# Mutating a nanobody against an Enterococcus SseB domain protein

The target is the enhanced serine sensitivity protein SseB C-terminal domain-containing protein from Enterococcus.

Target sequence: MSIGIPREYPEFFVDKCKKIFKKETKINKAFLLQMVRKNLQKSYLLVIDSKDEDQILPYVSISNKVQKYLGKEDILDIISLNSDFGRNVTKEYNPFYEK

Starting nanobody, numbered sequentially: QVQLQESGGGLVQAGGSLRLSCAASGTTISDYNSGWYRQAPGKERELVAGINFAGMPLYADSVKSRFTISRDNAKNTVYLQMNSLKPEDTAVYYCAANRGGFLNFTYWGQGTQVTVSS

Predicted structure:
């Protein structure tokens, strides 16, 4: 598994996310990375710092609002920044959104 | 090729506990997002708990603090510990998994019945 900045950075998607997250008072930070799994599957990785970190419905709401700004074949994974994995993969990058 | 097998269901009195297991074969479950859905008669299937590839758990409000999802990578198994069970937890519980995409599960187990009597 490898993780980094998307080779083709999805500027339109990121711009839409910024507008959506500005309205979401519970989201403090967001990072966008790209993950390539062992089977070469690519996914965008959205790492979020939010107050609702372990509740299903807030994450479903975020996914529903942002998924439509990606291509039909684009895969989106969403994780919390408040985890060992989330902190480790973001420590050398800047958030695209910060409150 | 990827197969998920649930076990641990059964009949239990309200206030009791059960532990559901989802044994995976044909893959390494730690590379997957996993979750437990339930479906009661006459109701829509609902996601109860999830654990993503990074090990982060998520819970439905109705089970938060009572249920705990976990993953044992060495045993290639996902667990759902269910405590303080209520009659409204009665349902068929399904294990589900996918390799990528938030809650876009593509592999499903056959289900295990959980019945909570008053």
């Amino acid at each position: 598994m490898s993780i980094g900045i998307p080779r083709e950075y999805p500027e339109f998607f990121v711009d839409k996310c910024k507008k959506i997250f500005k309205k979401e008072t519970k989201i403090n930070k967001a990072f966008l990375l790209q993950m390539v799994r062992k089977n070469l599957q690519k996914s965008y990785l959205l790492v979020i710092d939010s107050k609702d970190e372990d509740q299903i419905l807030p994450y479903v709401s975020i996914s529903n609002k942002v998924q439509k700004y990606l291509g039909k074949e684009d895969i989106l994974d969403i994780i919390s920044l408040n985890s060992d994995f989330g902190r480790n993969v973001t420590k050398e990058y800047n958030p695209f959104y910060e409150k | 090729q990827v197969q998920l097998q649930e076990s641990g269901g059964g009949l239990v009195q309200a206030g009791g506990s059960l532990r559901l297991s989802c044994a995976a074969s044909g893959t390494t479950i730690s590379d997957y997002n996993s979750g437990w859905y339930r479906q009661a008669p006459g109701k829509e299937r609902e996601l109860v708990a999830g654990i993503n590839f990074a090990g982060m758990p998520l819970y439905a409000d109705s089970v938060k603090s009572r249920f705990t999802i976990s993953r044992d990578n060495a045993k290639n198994t996902v667990y759902l510990q269910m405590n303080s069970l209520k009659p409204e937890d009665t349902a068929v519980y399904y294990c589900a998994a996918n390799r990528g995409g938030f809650l876009n599960f593509t592999y499903w187990g056959q289900g295990t019945q959980v019945t909570v009597s008053s």

All structures and binding effects here are computed rather than measured, and may be mistaken.

## The CDR2 and CDR3 contacts

Problem: The binder's Phe53 rests against the target's Met35, Asp77, Ile79 and Phe85. Is the F53A candidate predicted to be the better binder?

Solution: No, it is predicted to be far worse. No reliable bound arrangement emerges, so its contacts are unknown. A methyl group probably cannot cover this largely hydrophobic patch.

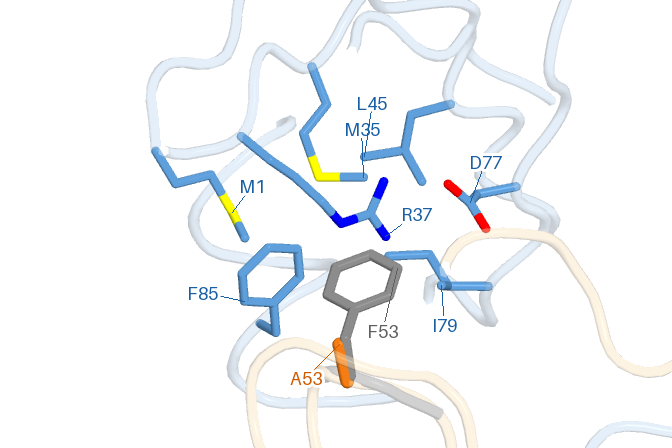
F53A laid onto the earlier design's pose near target Met35, Ile79 and Phe85, with the old side chain gray, the new one orange and target residues blue. Dashes in these pictures mark polar contacts in a single prediction; some don't hold up in repeat predictions, and the text doesn't count them.

Problem: The binder's Tyr59 forms backbone hydrogen bonds with the target's Asp54 and Ile56. Does Y59R help or hurt?

Solution: It is predicted to hurt. Arginine keeps those bonds and forms a salt bridge to target Asp54, but the binder's Lys64 loses its own bridge to that residue. The new charge seems merely to displace an existing partner.

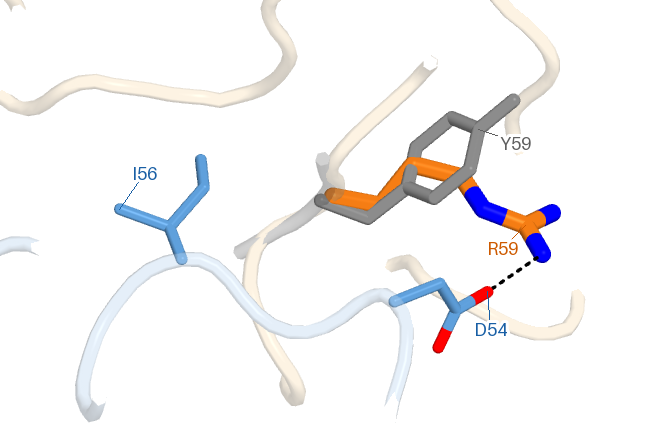
Y59R with target Asp54 and Ile56.

Problem: In CDR3, the backbone of Gly101 hydrogen-bonds to the target's Asp77. Should G101A bind more strongly or more weakly than the starting design?

Solution: Much more weakly, by prediction. Alanine bonds to the backbone of target Leu76 instead, and the binder's Arg99 ends up with its charge near that of target Arg37. Even a methyl group apparently rearranges this loop.

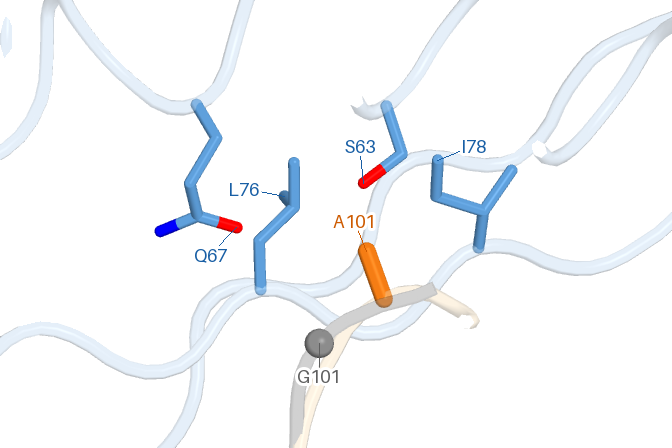
G101A, with the old binder laid onto the new pose, near target Ser63, Gln67, Leu76 and Ile78.

Problem: The binder's Phe102 lies against the target's Tyr59, Val60, Ser63 and Ile78, and bonds backbone to backbone with Leu76. Does F102Q weaken binding?

Solution: Yes, in the prediction it does. Glutamine touches target Ile78 and hydrogen-bonds to its backbone, but loses the other contacts. A polar amide is probably a poor substitute for a ring on this mostly nonpolar surface.

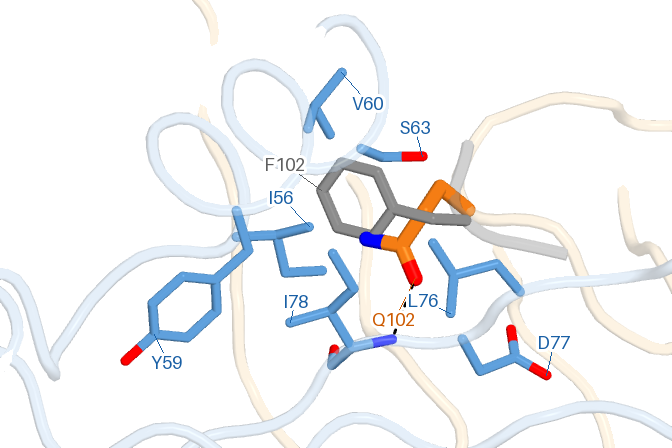
F102Q with target Tyr59, Val60, Ser63, Leu76 and Ile78.

## Along CDR2

Problem: The binder's Pro57 only grazes the target's Asp54. Is P57R favourable or unfavourable for binding?

Solution: It is predicted to be favourable, and this candidate becomes the best design so far. Arginine merely brushes target Glu53 and Asp54, while the binder's Ala54 gains contact with target Ile79. Attraction to the nearby acids or a freer backbone could contribute, but no salt bridge appears to explain the gain.

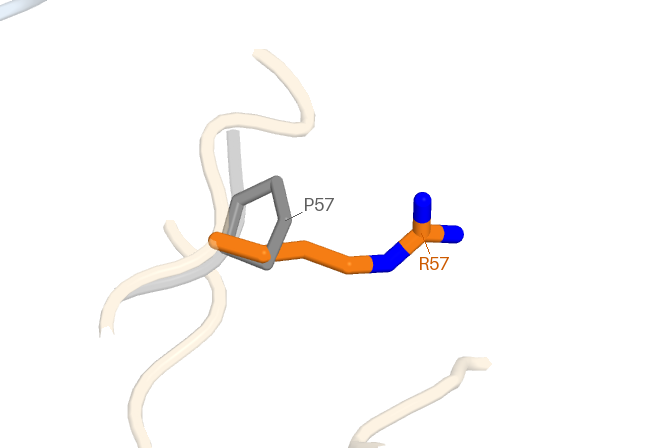
P57R, with no target residue close enough to be drawn.

Problem: With Arg57 in place, the binder's Leu58 sits against the target's Asp54, Ile56 and Tyr59. Is adding L58K predicted to give a better binder?

Solution: No, a far worse one. Lysine retains only target Ile56, and the binder's Phe53, Ala54 and Met56 each lose a contact. A new salt bridge from binder Asp31 to target Arg37 does not compensate. Despite the neighbouring acid, this site seems to need leucine's nonpolar shape.

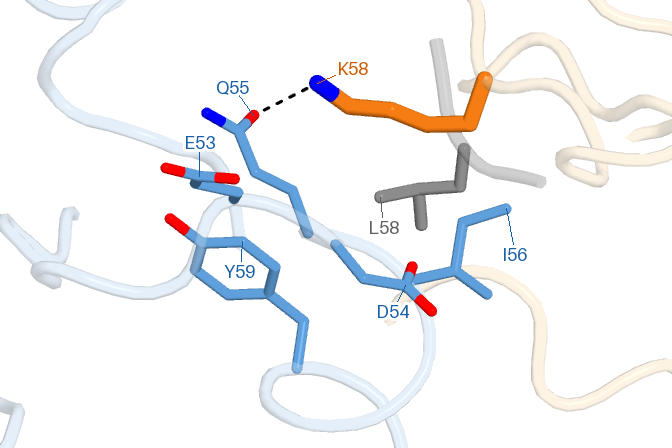
L58K with target Glu53, Asp54, Gln55, Ile56 and Tyr59.

Problem: In the best design so far, Phe53 touches the target's Met1, Met35, Asp77, Ile79 and Phe85. Does F53L help or hurt?

Solution: It is predicted to hurt badly. Leucine holds on to target Met1 alone. Taken with the alanine result, this suggests that the patch needs a broad, flat ring as well as hydrophobicity.

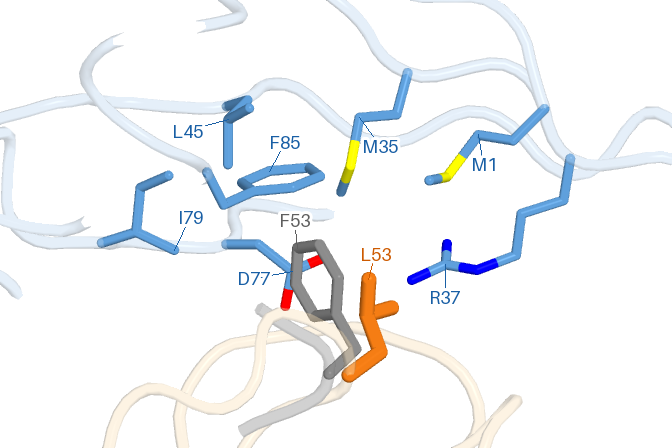
F53L with target Met1, Met35, Asp77, Ile79 and Phe85.

## The residues around target Ile78 and Tyr59

Problem: The binder's Phe102 still contacts the target's Tyr59, Val60, Ser63, Ile78 and the Leu76 backbone. Should F102M bind more strongly or more weakly than the best design so far?

Solution: More weakly, the prediction says. Methionine reaches target Tyr59, Ser63 and Ile78, but loses Val60 and the backbone bond. A flexible chain probably anchors the loop less well than a rigid ring.

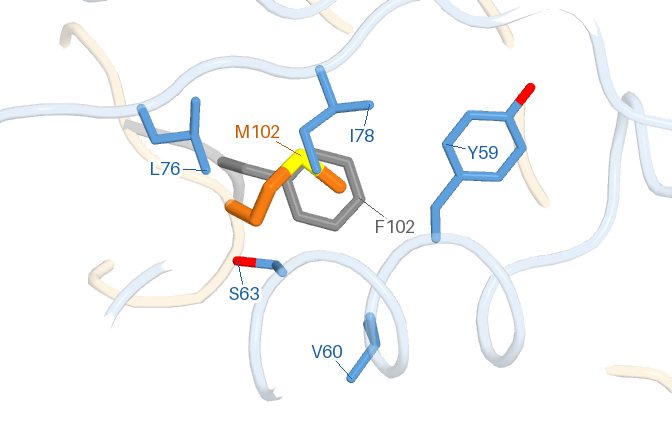
F102M with target Tyr59, Val60, Ser63, Leu76 and Ile78.

Problem: The binder's Asn52, in CDR2, makes only glancing contact with the target's Ile78 and Ile79. Does N52V weaken binding?

Solution: No, it is predicted to strengthen it, so Val52 joins Arg57 in the best design so far. Valine's contact is just as light. Elsewhere, binder Leu58 gains target Gln55, binder Ala54 loses target Ile79, and the backbone bond from binder Arg99 moves from target Arg37 to Gln41. A nonpolar group may suit the neighbouring isoleucines, though the contacts do not settle the cause.

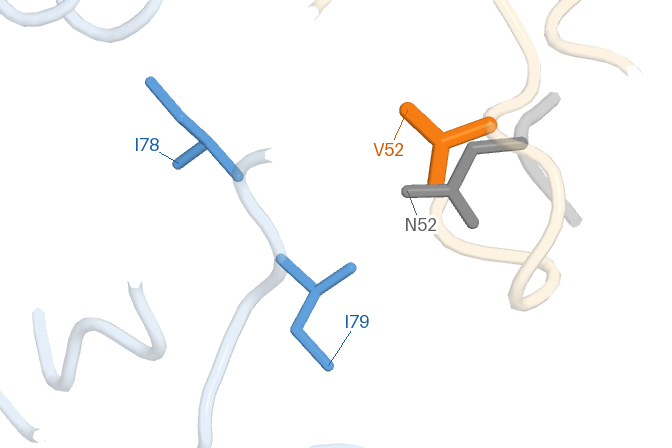
N52V with target Ile78 and Ile79.

Problem: The binder's Leu58 now touches the target's Asp54, Gln55, Ile56 and Tyr59. Is L58I favourable or unfavourable?

Solution: Unfavourable, as modelled. Isoleucine touches the same residues, so the contacts offer no explanation. Branching closer to the backbone may fit less comfortably.

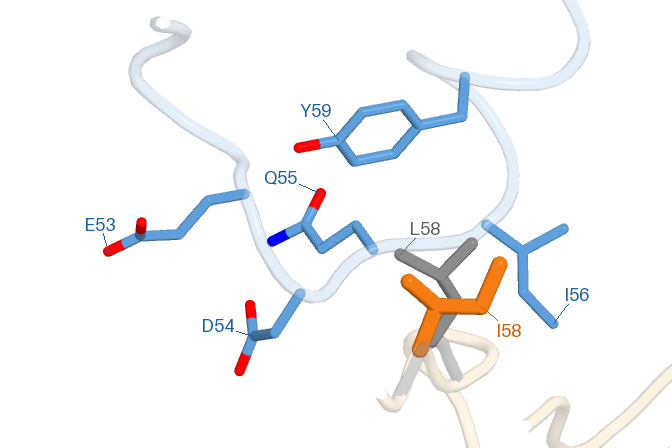
L58I with target Asp54, Gln55, Ile56 and Tyr59.

## The CDR3 loop

Problem: In the P57R/N52V design, Phe102 meets the target's Tyr59, Val60 and Ile78 and keeps its backbone bond to Leu76. Is F102I predicted to be the better binder?

Solution: No, it is predicted to be far worse. Isoleucine keeps the side-chain contacts, but the bond to target Leu76 passes to binder Gly101, which lets go of target Asp77. Branching at the beta carbon may push the loop out of register.

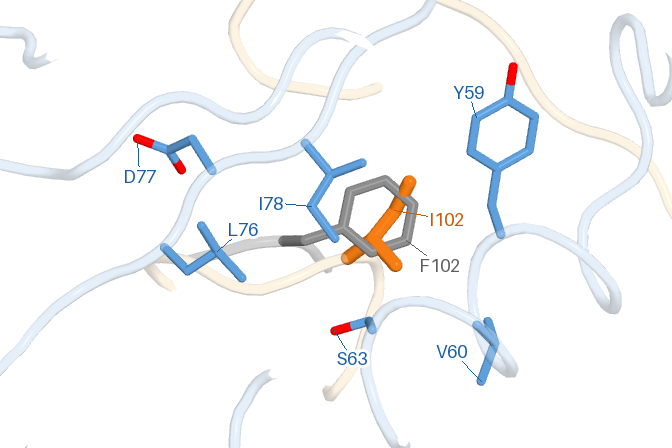
F102I with target Tyr59, Val60, Leu76, Asp77 and Ile78.

Problem: F102V puts a smaller side chain in place of that same ring, against the target's Tyr59, Val60 and Ile78. Does it help or hurt?

Solution: It hurts greatly in the prediction. Valine keeps these contacts and adds target Ser63, yet binder Gly101 again trades target Asp77 for Leu76, whose bond to position 102 is lost. Both beta-branched residues thus give the same shift, suggesting that backbone placement matters more than touching extra residues.

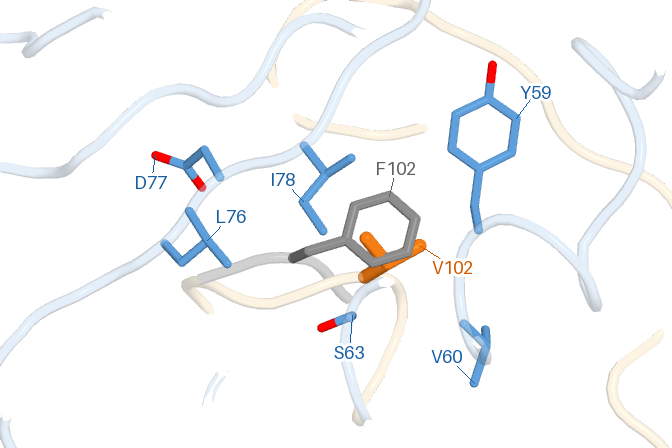
F102V with target Tyr59, Val60, Ser63, Leu76 and Ile78.

Problem: The binder's Arg99 leans on the target's Arg37 and makes a backbone hydrogen bond to Gln41. Should R99K bind more strongly or more weakly than the best design so far?

Solution: Neither, since it is predicted to be about on par, and Arg99 stays. Lysine keeps the contact with target Arg37 and drops the bond to Gln41. That bond probably contributes little, and either long side chain can serve.

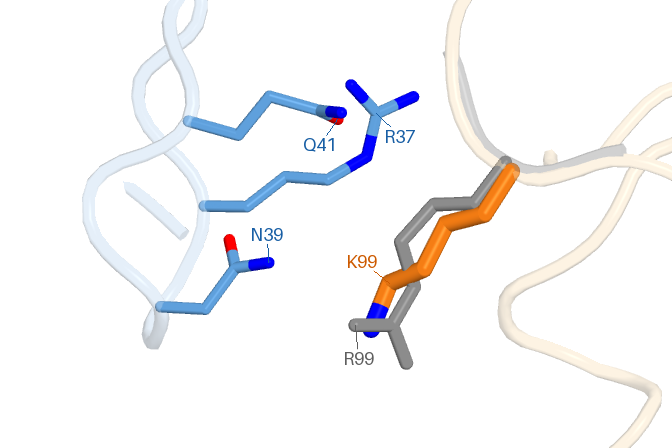
R99K with target Arg37, Asn39 and Gln41.

## Near target Ile56 and the Leu76 strand

Problem: The binder's Gly50, in CDR2, lies just within reach of the target's Ile56. Does G50K weaken binding?

Solution: Yes, it is expected to. Lysine hardly engages target Ile56 either, although binder Leu103 gains contact with target Val60. The contacts leave the loss unexplained, but a long, charged chain may be awkward beside a hydrophobic residue.

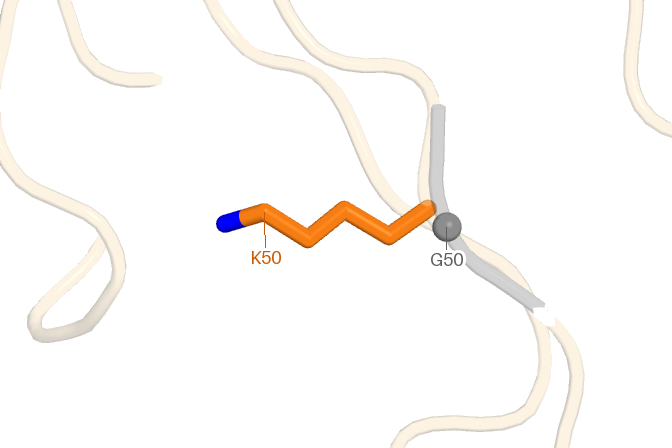
G50K, with no target residue close enough to be drawn.

Problem: The binder's Phe102 combines contact with target Tyr59, Val60 and Ile78 with a backbone bond to Leu76. Is F102L favourable or unfavourable?

Solution: It is predicted to be unfavourable, though less so than isoleucine or valine. Leucine preserves the backbone bond and touches target Tyr59 and Ile78, but misses Val60. It seems to respect the loop's shape while filling the site less fully.

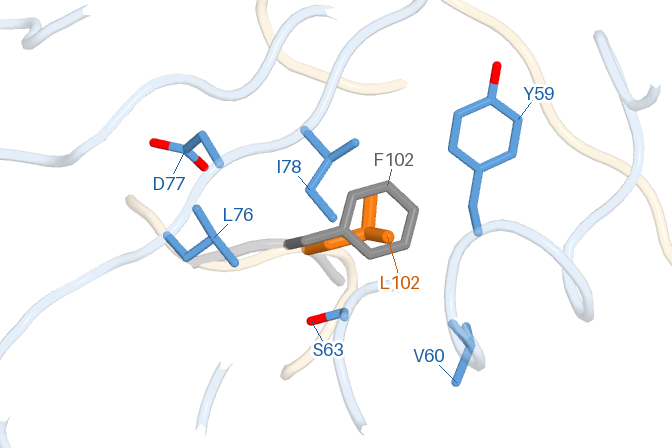
F102L with target Tyr59, Val60, Leu76 and Ile78.

Problem: The binder's Gly101 still makes its backbone hydrogen bond to the target's Asp77. Is the G101Q candidate predicted to be the better binder?

Solution: No, it is predicted to be far worse. Glutamine only skims target Ile75, Leu76 and Asp77. Binder Asn33 picks up a bond to Asp77, but binder Arg99 loses its contacts and binder Phe53 loses target Ile79. As with alanine, the loop probably needs glycine's small size or backbone freedom.

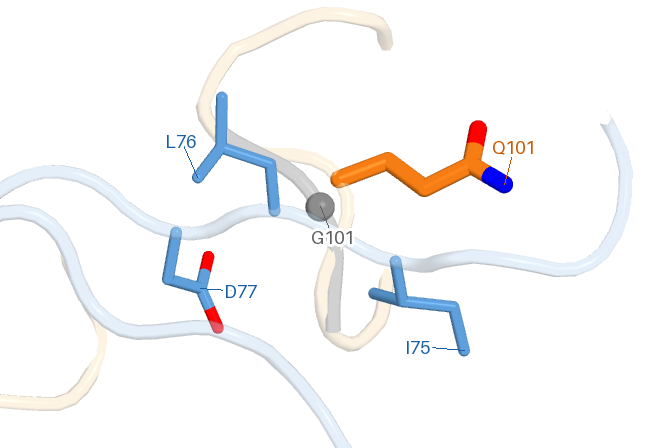
G101Q with target Ile75, Leu76 and Asp77.

## What the target wants

The best design overall carries N52V/P57R. It is predicted to bind better than the starting nanobody, with a confidently modelled interface.

Final sequence: QVQLQESGGGLVQAGGSLRLSCAASGTTISDYNSGWYRQAPGKERELVAGIVFAGMRLYADSVKSRFTISRDNAKNTVYLQMNSLKPEDTAVYYCAANRGGFLNFTYWGQGTQVTVSS

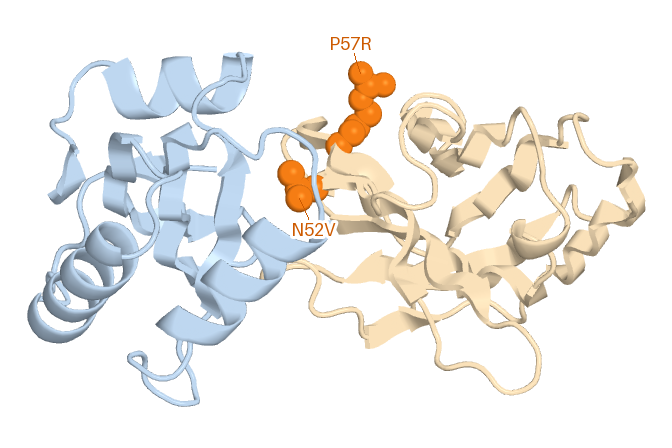
The final complex, with the target pale blue, the binder pale orange and the side chains that differ from the start as orange spheres.

The predictions favour two phenylalanines on the binder: Phe53 against target Met35, Leu45, Asp77, Ile79 and Phe85, and Phe102 against target Tyr59, Val60 and Ile78. They also favour binder Gly101, whose backbone bonds to target Asp77, and binder Leu58 beside target Ile56 and Tyr59. Binder Tyr59 supplies backbone bonds while leaving Lys64 paired with target Asp54.

The predicted gains come at lightly contacting binder positions, with valine at 52 and arginine at 57, while position 99 accepts arginine or lysine. The predictions argue against trading either ring for a nonaromatic residue, especially a beta-branched one at 102. They likewise discourage a side chain at 101, isoleucine at 58, and positive charge at 50, 58 or 59.